# A minibinder against an IPExxxVDY family protein

The binder covers a mixed surface on its target, an IPExxxVDY family protein. Nonpolar side chains form a patch bordered by lysines and a cluster of acidic residues, and the target's C-terminal end offers both hydrophobic groups and exposed backbone. The 66-residue minibinder meets this surface with its second and third helices and the loop between them.

Target sequence: MGMLTTHKISADLYDDSFSLIAIHCDLEDYAITYAINSTCGLYLKRMKKDLHLNENMSFSVFDWDDEMNDVYWTLISNKCEIEEEIPSVGLFENNISRRTDYLVKERKEVDYFLKVDAADETLFSQKINSINQIAKVITAYPLETQNLKSKRNLIF

Starting binder: SEELIRLGERAAAVVEERFGPEKAAFLRRRYEHMLSLNARPSRIKETLKRVLEYNFGKDVVREVFN

All structures and outcomes described here are computed predictions, untested by experiment. Each variant is made from the running best and compared with it.

## Helix 2 and the nonpolar patch

The first substitution is H33->L. The binder's histidine lies against target M47, L51 and V61 and hydrogen-bonds to the backbone of K49 and D50. In silico, the variant outperforms the starting design by a wide margin and becomes the running best. Leucine nestles among target M47, K49, L51 and F156, while binder L37 gains contact with target Y72. Nonpolar packing here is probably worth more than hydrogen bonds from a ring that is costly to strip of water.

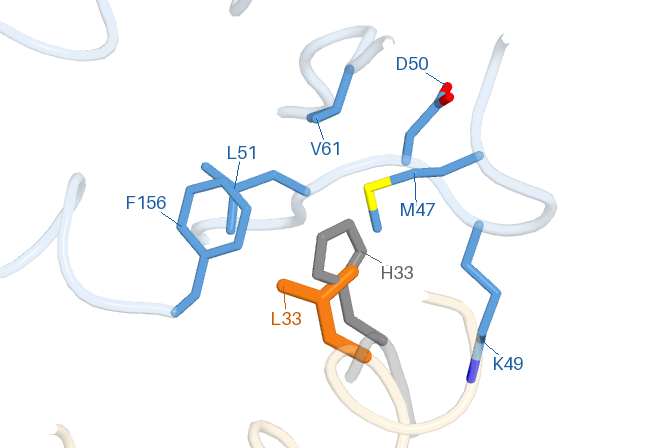
H33->L beside target M47, K49, L51 and F156, with the old side chain gray, the new one orange and target residues blue. These views use one predicted model apiece and draw its polar contacts as dashes; the text follows the consensus of the predictions, so the two can differ.

## The loop and its flanking helices

R40->D changes a loop arginine that forms salt bridges with target D65 and D70, touches E67 and bonds to D65 through its backbone. The substitution is predicted to impair binding severely. No reliable bound arrangement emerges, plausibly because the acidic cluster repels the new carboxylate.

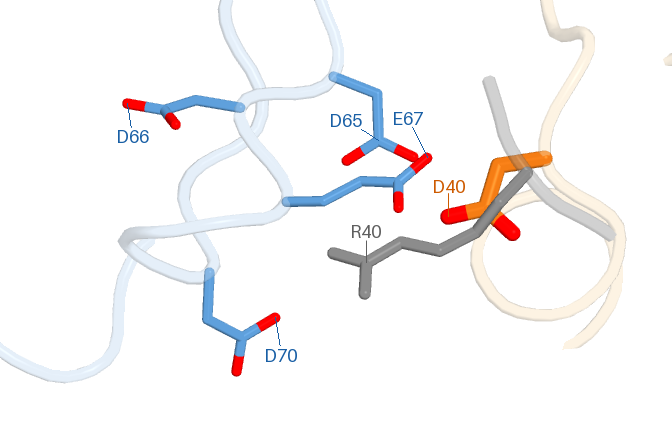
R40->D near target D65, E67 and D70.

In the same loop, L37->P replaces a leucine resting on target M47 and Y72. This variant greatly underperforms in silico. Proline only grazes target K48, and although binder S36 and R40 find new polar contacts, binder N38 loses its backbone hydrogen bond to target D63. The rigid ring may force the loop into a less suitable shape.

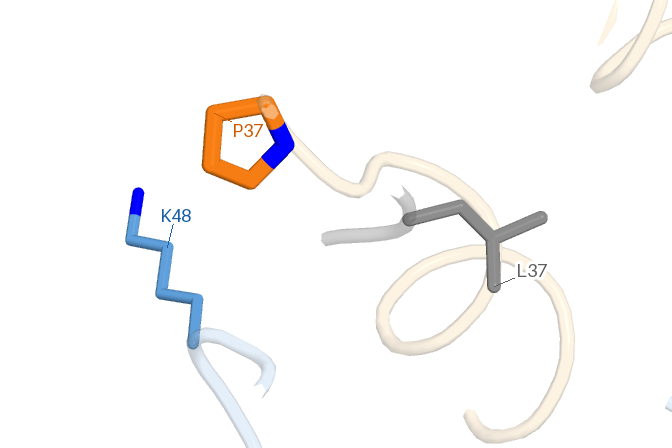
L37->P beside target K48.

R43->S, in helix 3, removes a side chain that pairs with target D65 and D70 and leans on Y72. Predicted binding diminishes sharply, and the binder cannot be placed with confidence. Serine presumably lacks both the reach and the charge to engage the aspartates.

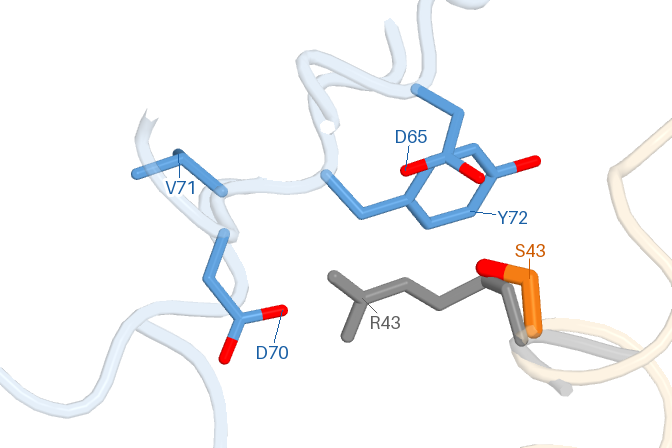
R43->S with target D65, D70 and Y72.

M34->I alters a helix 2 methionine that only brushes target F156. It is predicted to improve binding and joins L33 in the running best. Isoleucine makes no persistent target contact, and binder N55 loses a hydrogen bond to target R152, so the contacts do not explain the gain.

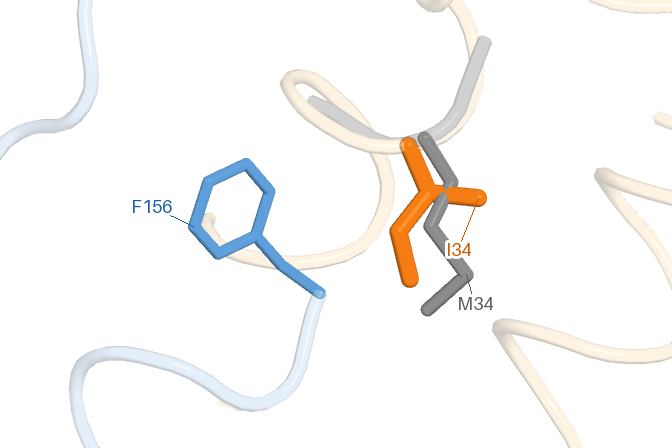
M34->I near target F156.

## Polar contacts around the patch

R50->P affects a helix 3 arginine that touches target Y14, hydrogen-bonds to S17 and forms a salt bridge with D117. The variant falls far behind the running best in silico and yields no dependable complex. Proline cannot supply those polar contacts and probably distorts the helix as well.

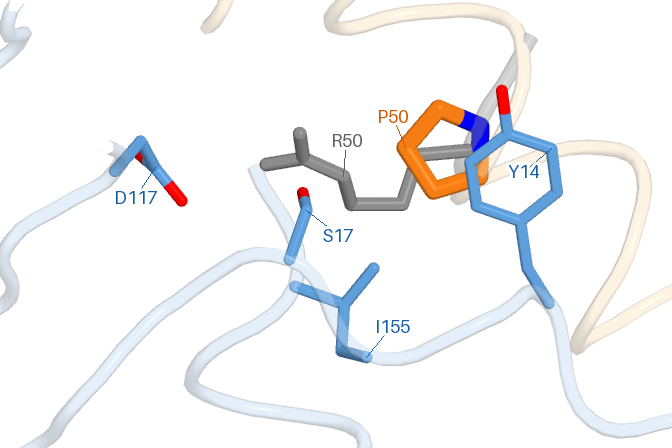
R50->P with target Y14, S17 and D117.

N38->K replaces a loop asparagine that fits against target K45 and D63, hydrogen-bonding to the K45 backbone and to D63. A large loss of binding is predicted, with the binder's position left uncertain. Lysine may be too long for this compact polar site, even with an aspartate nearby.

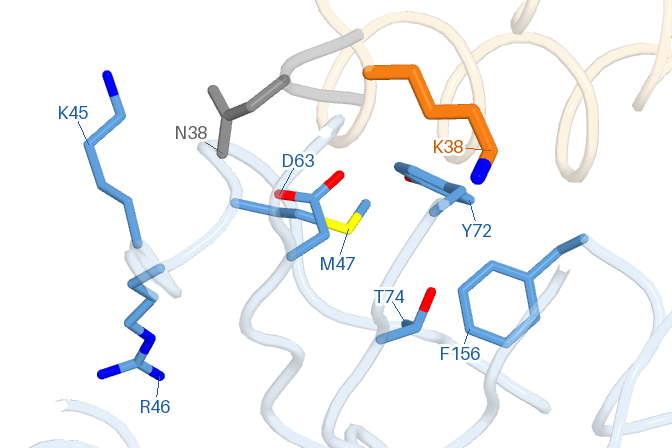
N38->K among target K45, M47, D63 and Y72.

At the end of helix 2, S36->Q lengthens a side chain lying against target K49. The variant underperforms heavily in silico and has no well-defined placement. A likely reason is that the helix passes too close to the target to accommodate glutamine.

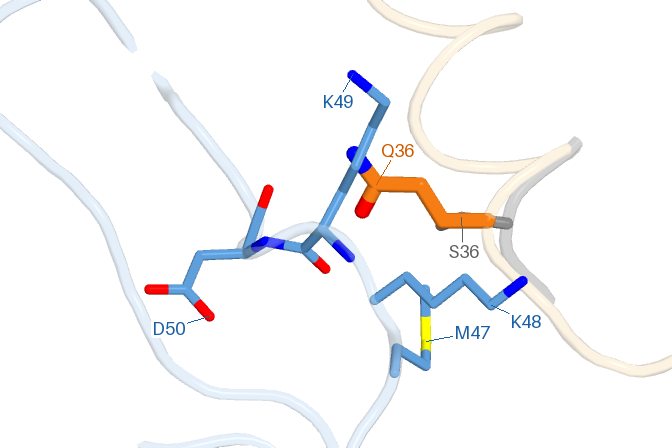
S36->Q beside target M47, K48, K49 and D50.

R50->A trims the arginine that reaches target Y14, S17 and D117 to a methyl group. This is predicted to diminish binding greatly, and no trustworthy complex results. Because alanine suits helices, lost polar contact is a likelier cause than backbone distortion.

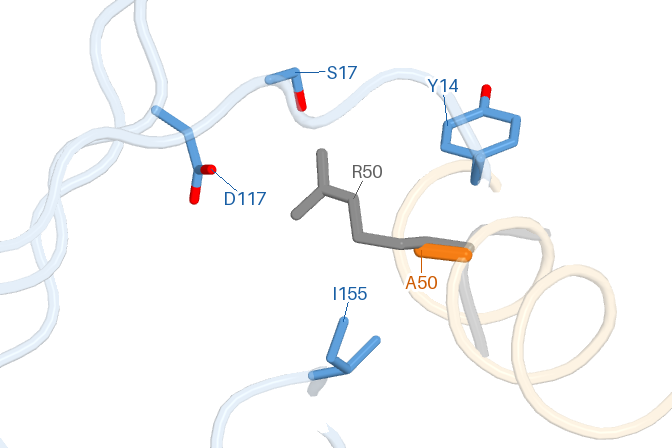
R50->A near target Y14, S17 and D117.

In helix 2, R30->Q exchanges an arginine that hydrogen-bonds to the backbone of target R152 and I155. Modelled binding is strongly impaired, leaving the new contacts unresolved. Glutamine can donate hydrogen bonds too, but it is neutral and probably too short to make the same ones.

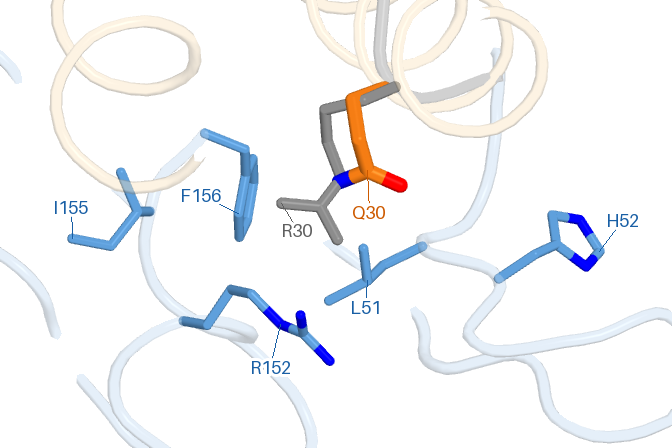
R30->Q with target R152, I155 and F156.

## The turn out of helix 2

L37->G removes the loop side chain that rests on target M47 and Y72. The variant outperforms the running best in silico, and G37 is carried forward with L33 and I34. Glycine itself only skims target M47 and D63. However, binder S36 gains a backbone-to-backbone hydrogen bond with target K48, and binder R30 and I34 settle against target F156, while binder R50 loses its bond to target S17. Glycine may permit a turn that seats helix 2 better, which would also fit the result with proline.

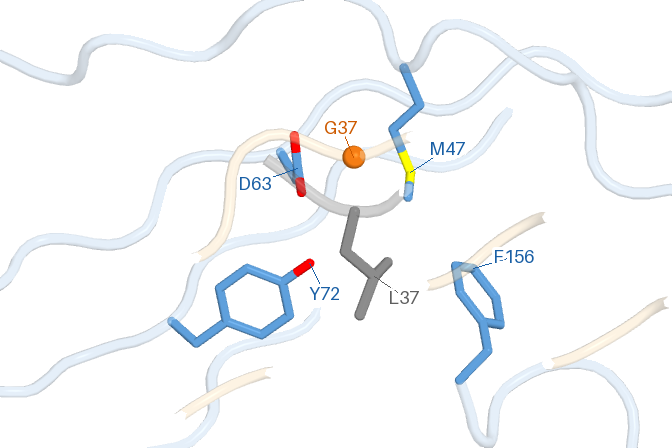
L37->G near target M47, D63, Y72 and F156.

N38->D puts a charge on the residue that hydrogen-bonds to target D63 and the K45 backbone. Predicted binding is essentially unchanged, and N38 stays. Aspartate keeps the backbone bond to target D63, gives up K45, and instead touches W64 and bonds to the D65 backbone. Its similar size seems to let it find other partners within the same site.

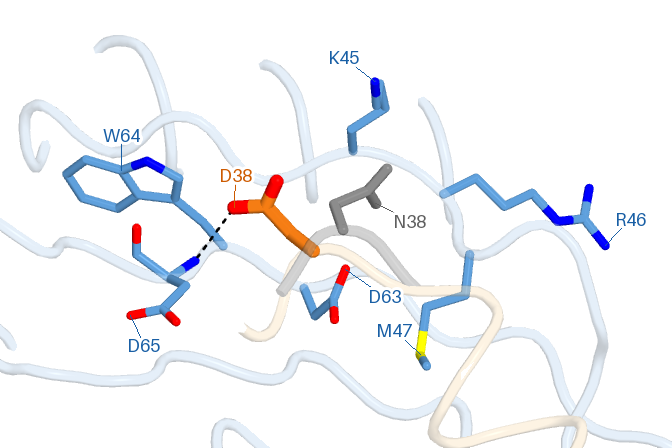
N38->D among target K45, D63, W64 and D65.

## Helix 3 and the acidic margins

E53->S changes a helix 3 glutamate with no lasting target contact. The variant performs on a par with the running best in silico and is not kept. Serine also stays clear of the target. Binder Y54 gains contact with target D15 and binder R43 loses its salt bridge to target D65, but position 53 itself appears peripheral.

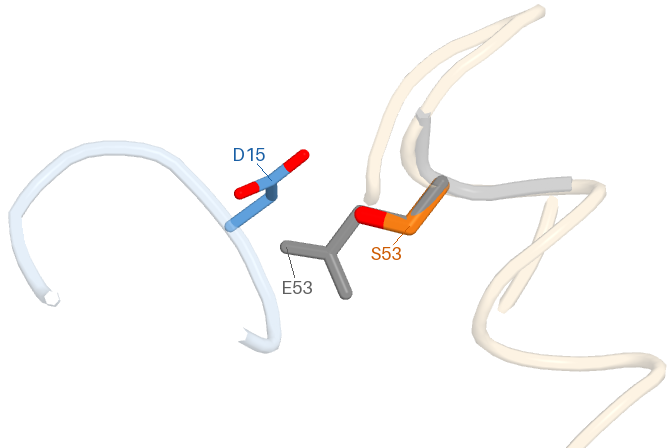
E53->S with target D15.

R40->K swaps the loop arginine that pairs with target D65 and D70 and touches E67. It is predicted neither to boost nor to diminish binding appreciably, so R40 remains. Lysine preserves the backbone bond to target D65 and the E67 contact, without the salt bridges. Set beside R40->D, this suggests that a compatible charge matters more than exact pairing.

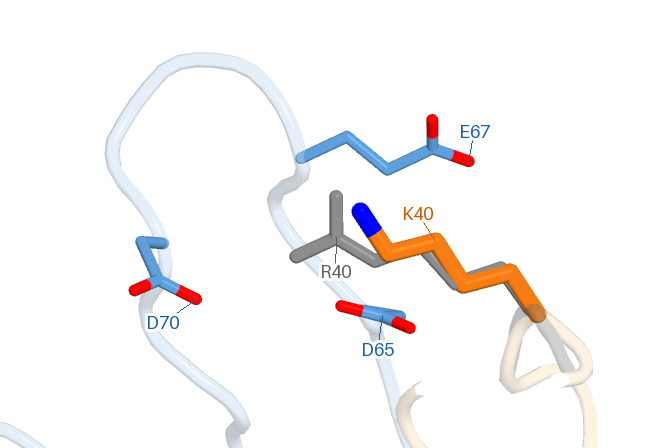
R40->K beside target D65, E67 and D70.

R50->N replaces an arginine whose steady contact is now just the salt bridge to target D117. Computed binding holds about level, and R50 is retained. Asparagine lightly touches target S17 and I155, and binder R43 loses its salt bridge to target D65. The D117 bridge thus seems dispensable here. A polar side chain may suffice where alanine does not, but alanine was tested before G37 was introduced, so the comparison is uncertain.

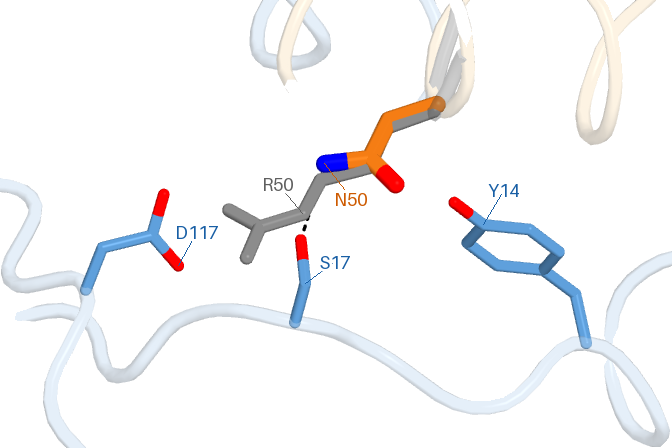
R50->N near target Y14, S17 and D117.

## Contacts with the target's backbone

N38->V places a branched, nonpolar residue where asparagine bonds to target D63 and the K45 backbone. It is predicted to impair binding drastically, and no convincing bound geometry appears. Valine's side chain cannot hydrogen-bond, and together with the lysine and aspartate variants this points to a need for a short, polar residue.

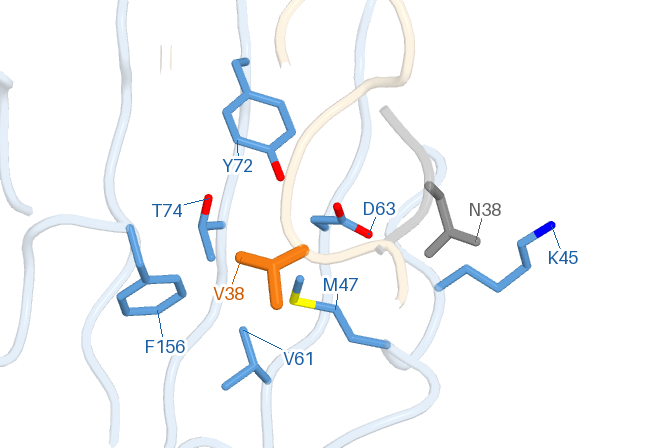
N38->V among target K45, M47, V61 and D63.

R30->H substitutes a ring for the arginine that bonds to the backbone of target R152 and I155 and now lies on F156. The variant underperforms in silico and is set aside. Histidine scarcely reaches target I155 and F156, and binder I34 loses its contact with F156. Like glutamine, histidine probably cannot span the distance to the target's backbone.

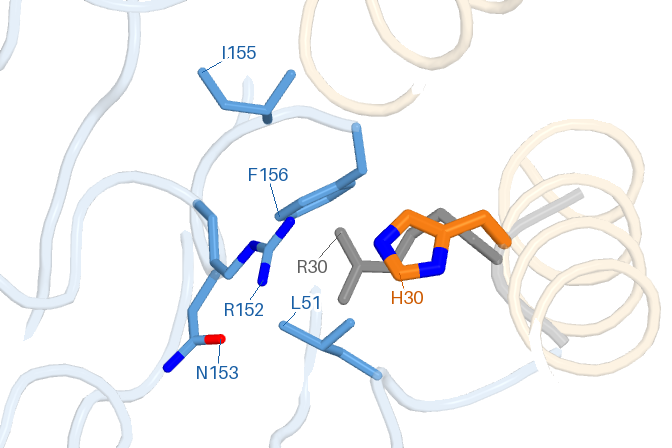
R30->H with target R152, I155 and F156.

## What the target asks of a binder

The best design overall carries H33->L, M34->I and L37->G. It far outperforms the starting design in silico, and its interface is predicted with confidence.

Final binder: SEELIRLGERAAAVVEERFGPEKAAFLRRRYELILSGNARPSRIKETLKRVLEYNFGKDVVREVFN

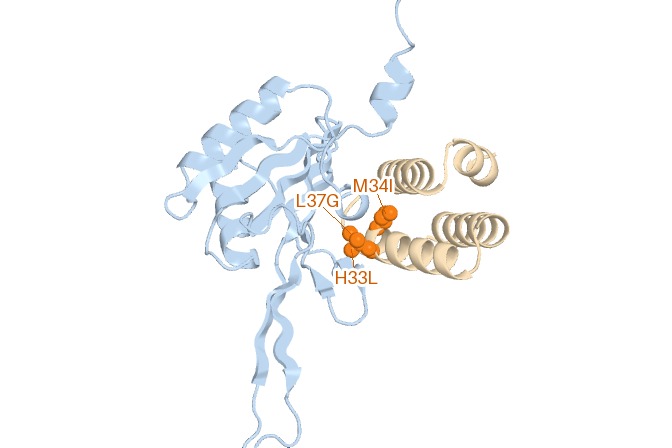
The whole final complex, with the target pale blue, the binder pale orange and the substitutions H33->L, M34->I and L37->G as orange spheres.

Along binder helix 2, the predictions favor leucine at 33 against target M47, L51 and F156, and arginine at 30 to reach the target's C-terminal backbone. Isoleucine is preferred to methionine at 34, for unclear reasons. Around the turn they favor compact residues: serine at 36, glycine at 37, and asparagine or aspartate at 38.

Facing target D65 and D70, they favor positive charge, with arginine or lysine at binder position 40 and arginine at 43. Position 50 accepts arginine or asparagine in the final design, and 53 tolerates serine. Binder T47, V51, Y54 and N55 also cover the target's C-terminal end, though no variant tests them.

The predictions disfavor a negative charge at binder position 40, proline at 37 or 50, and extra bulk at 36. They also weigh against a long or nonpolar residue at 38, shorter side chains at 30 or 43, and alanine at 50, at least while leucine occupies 37.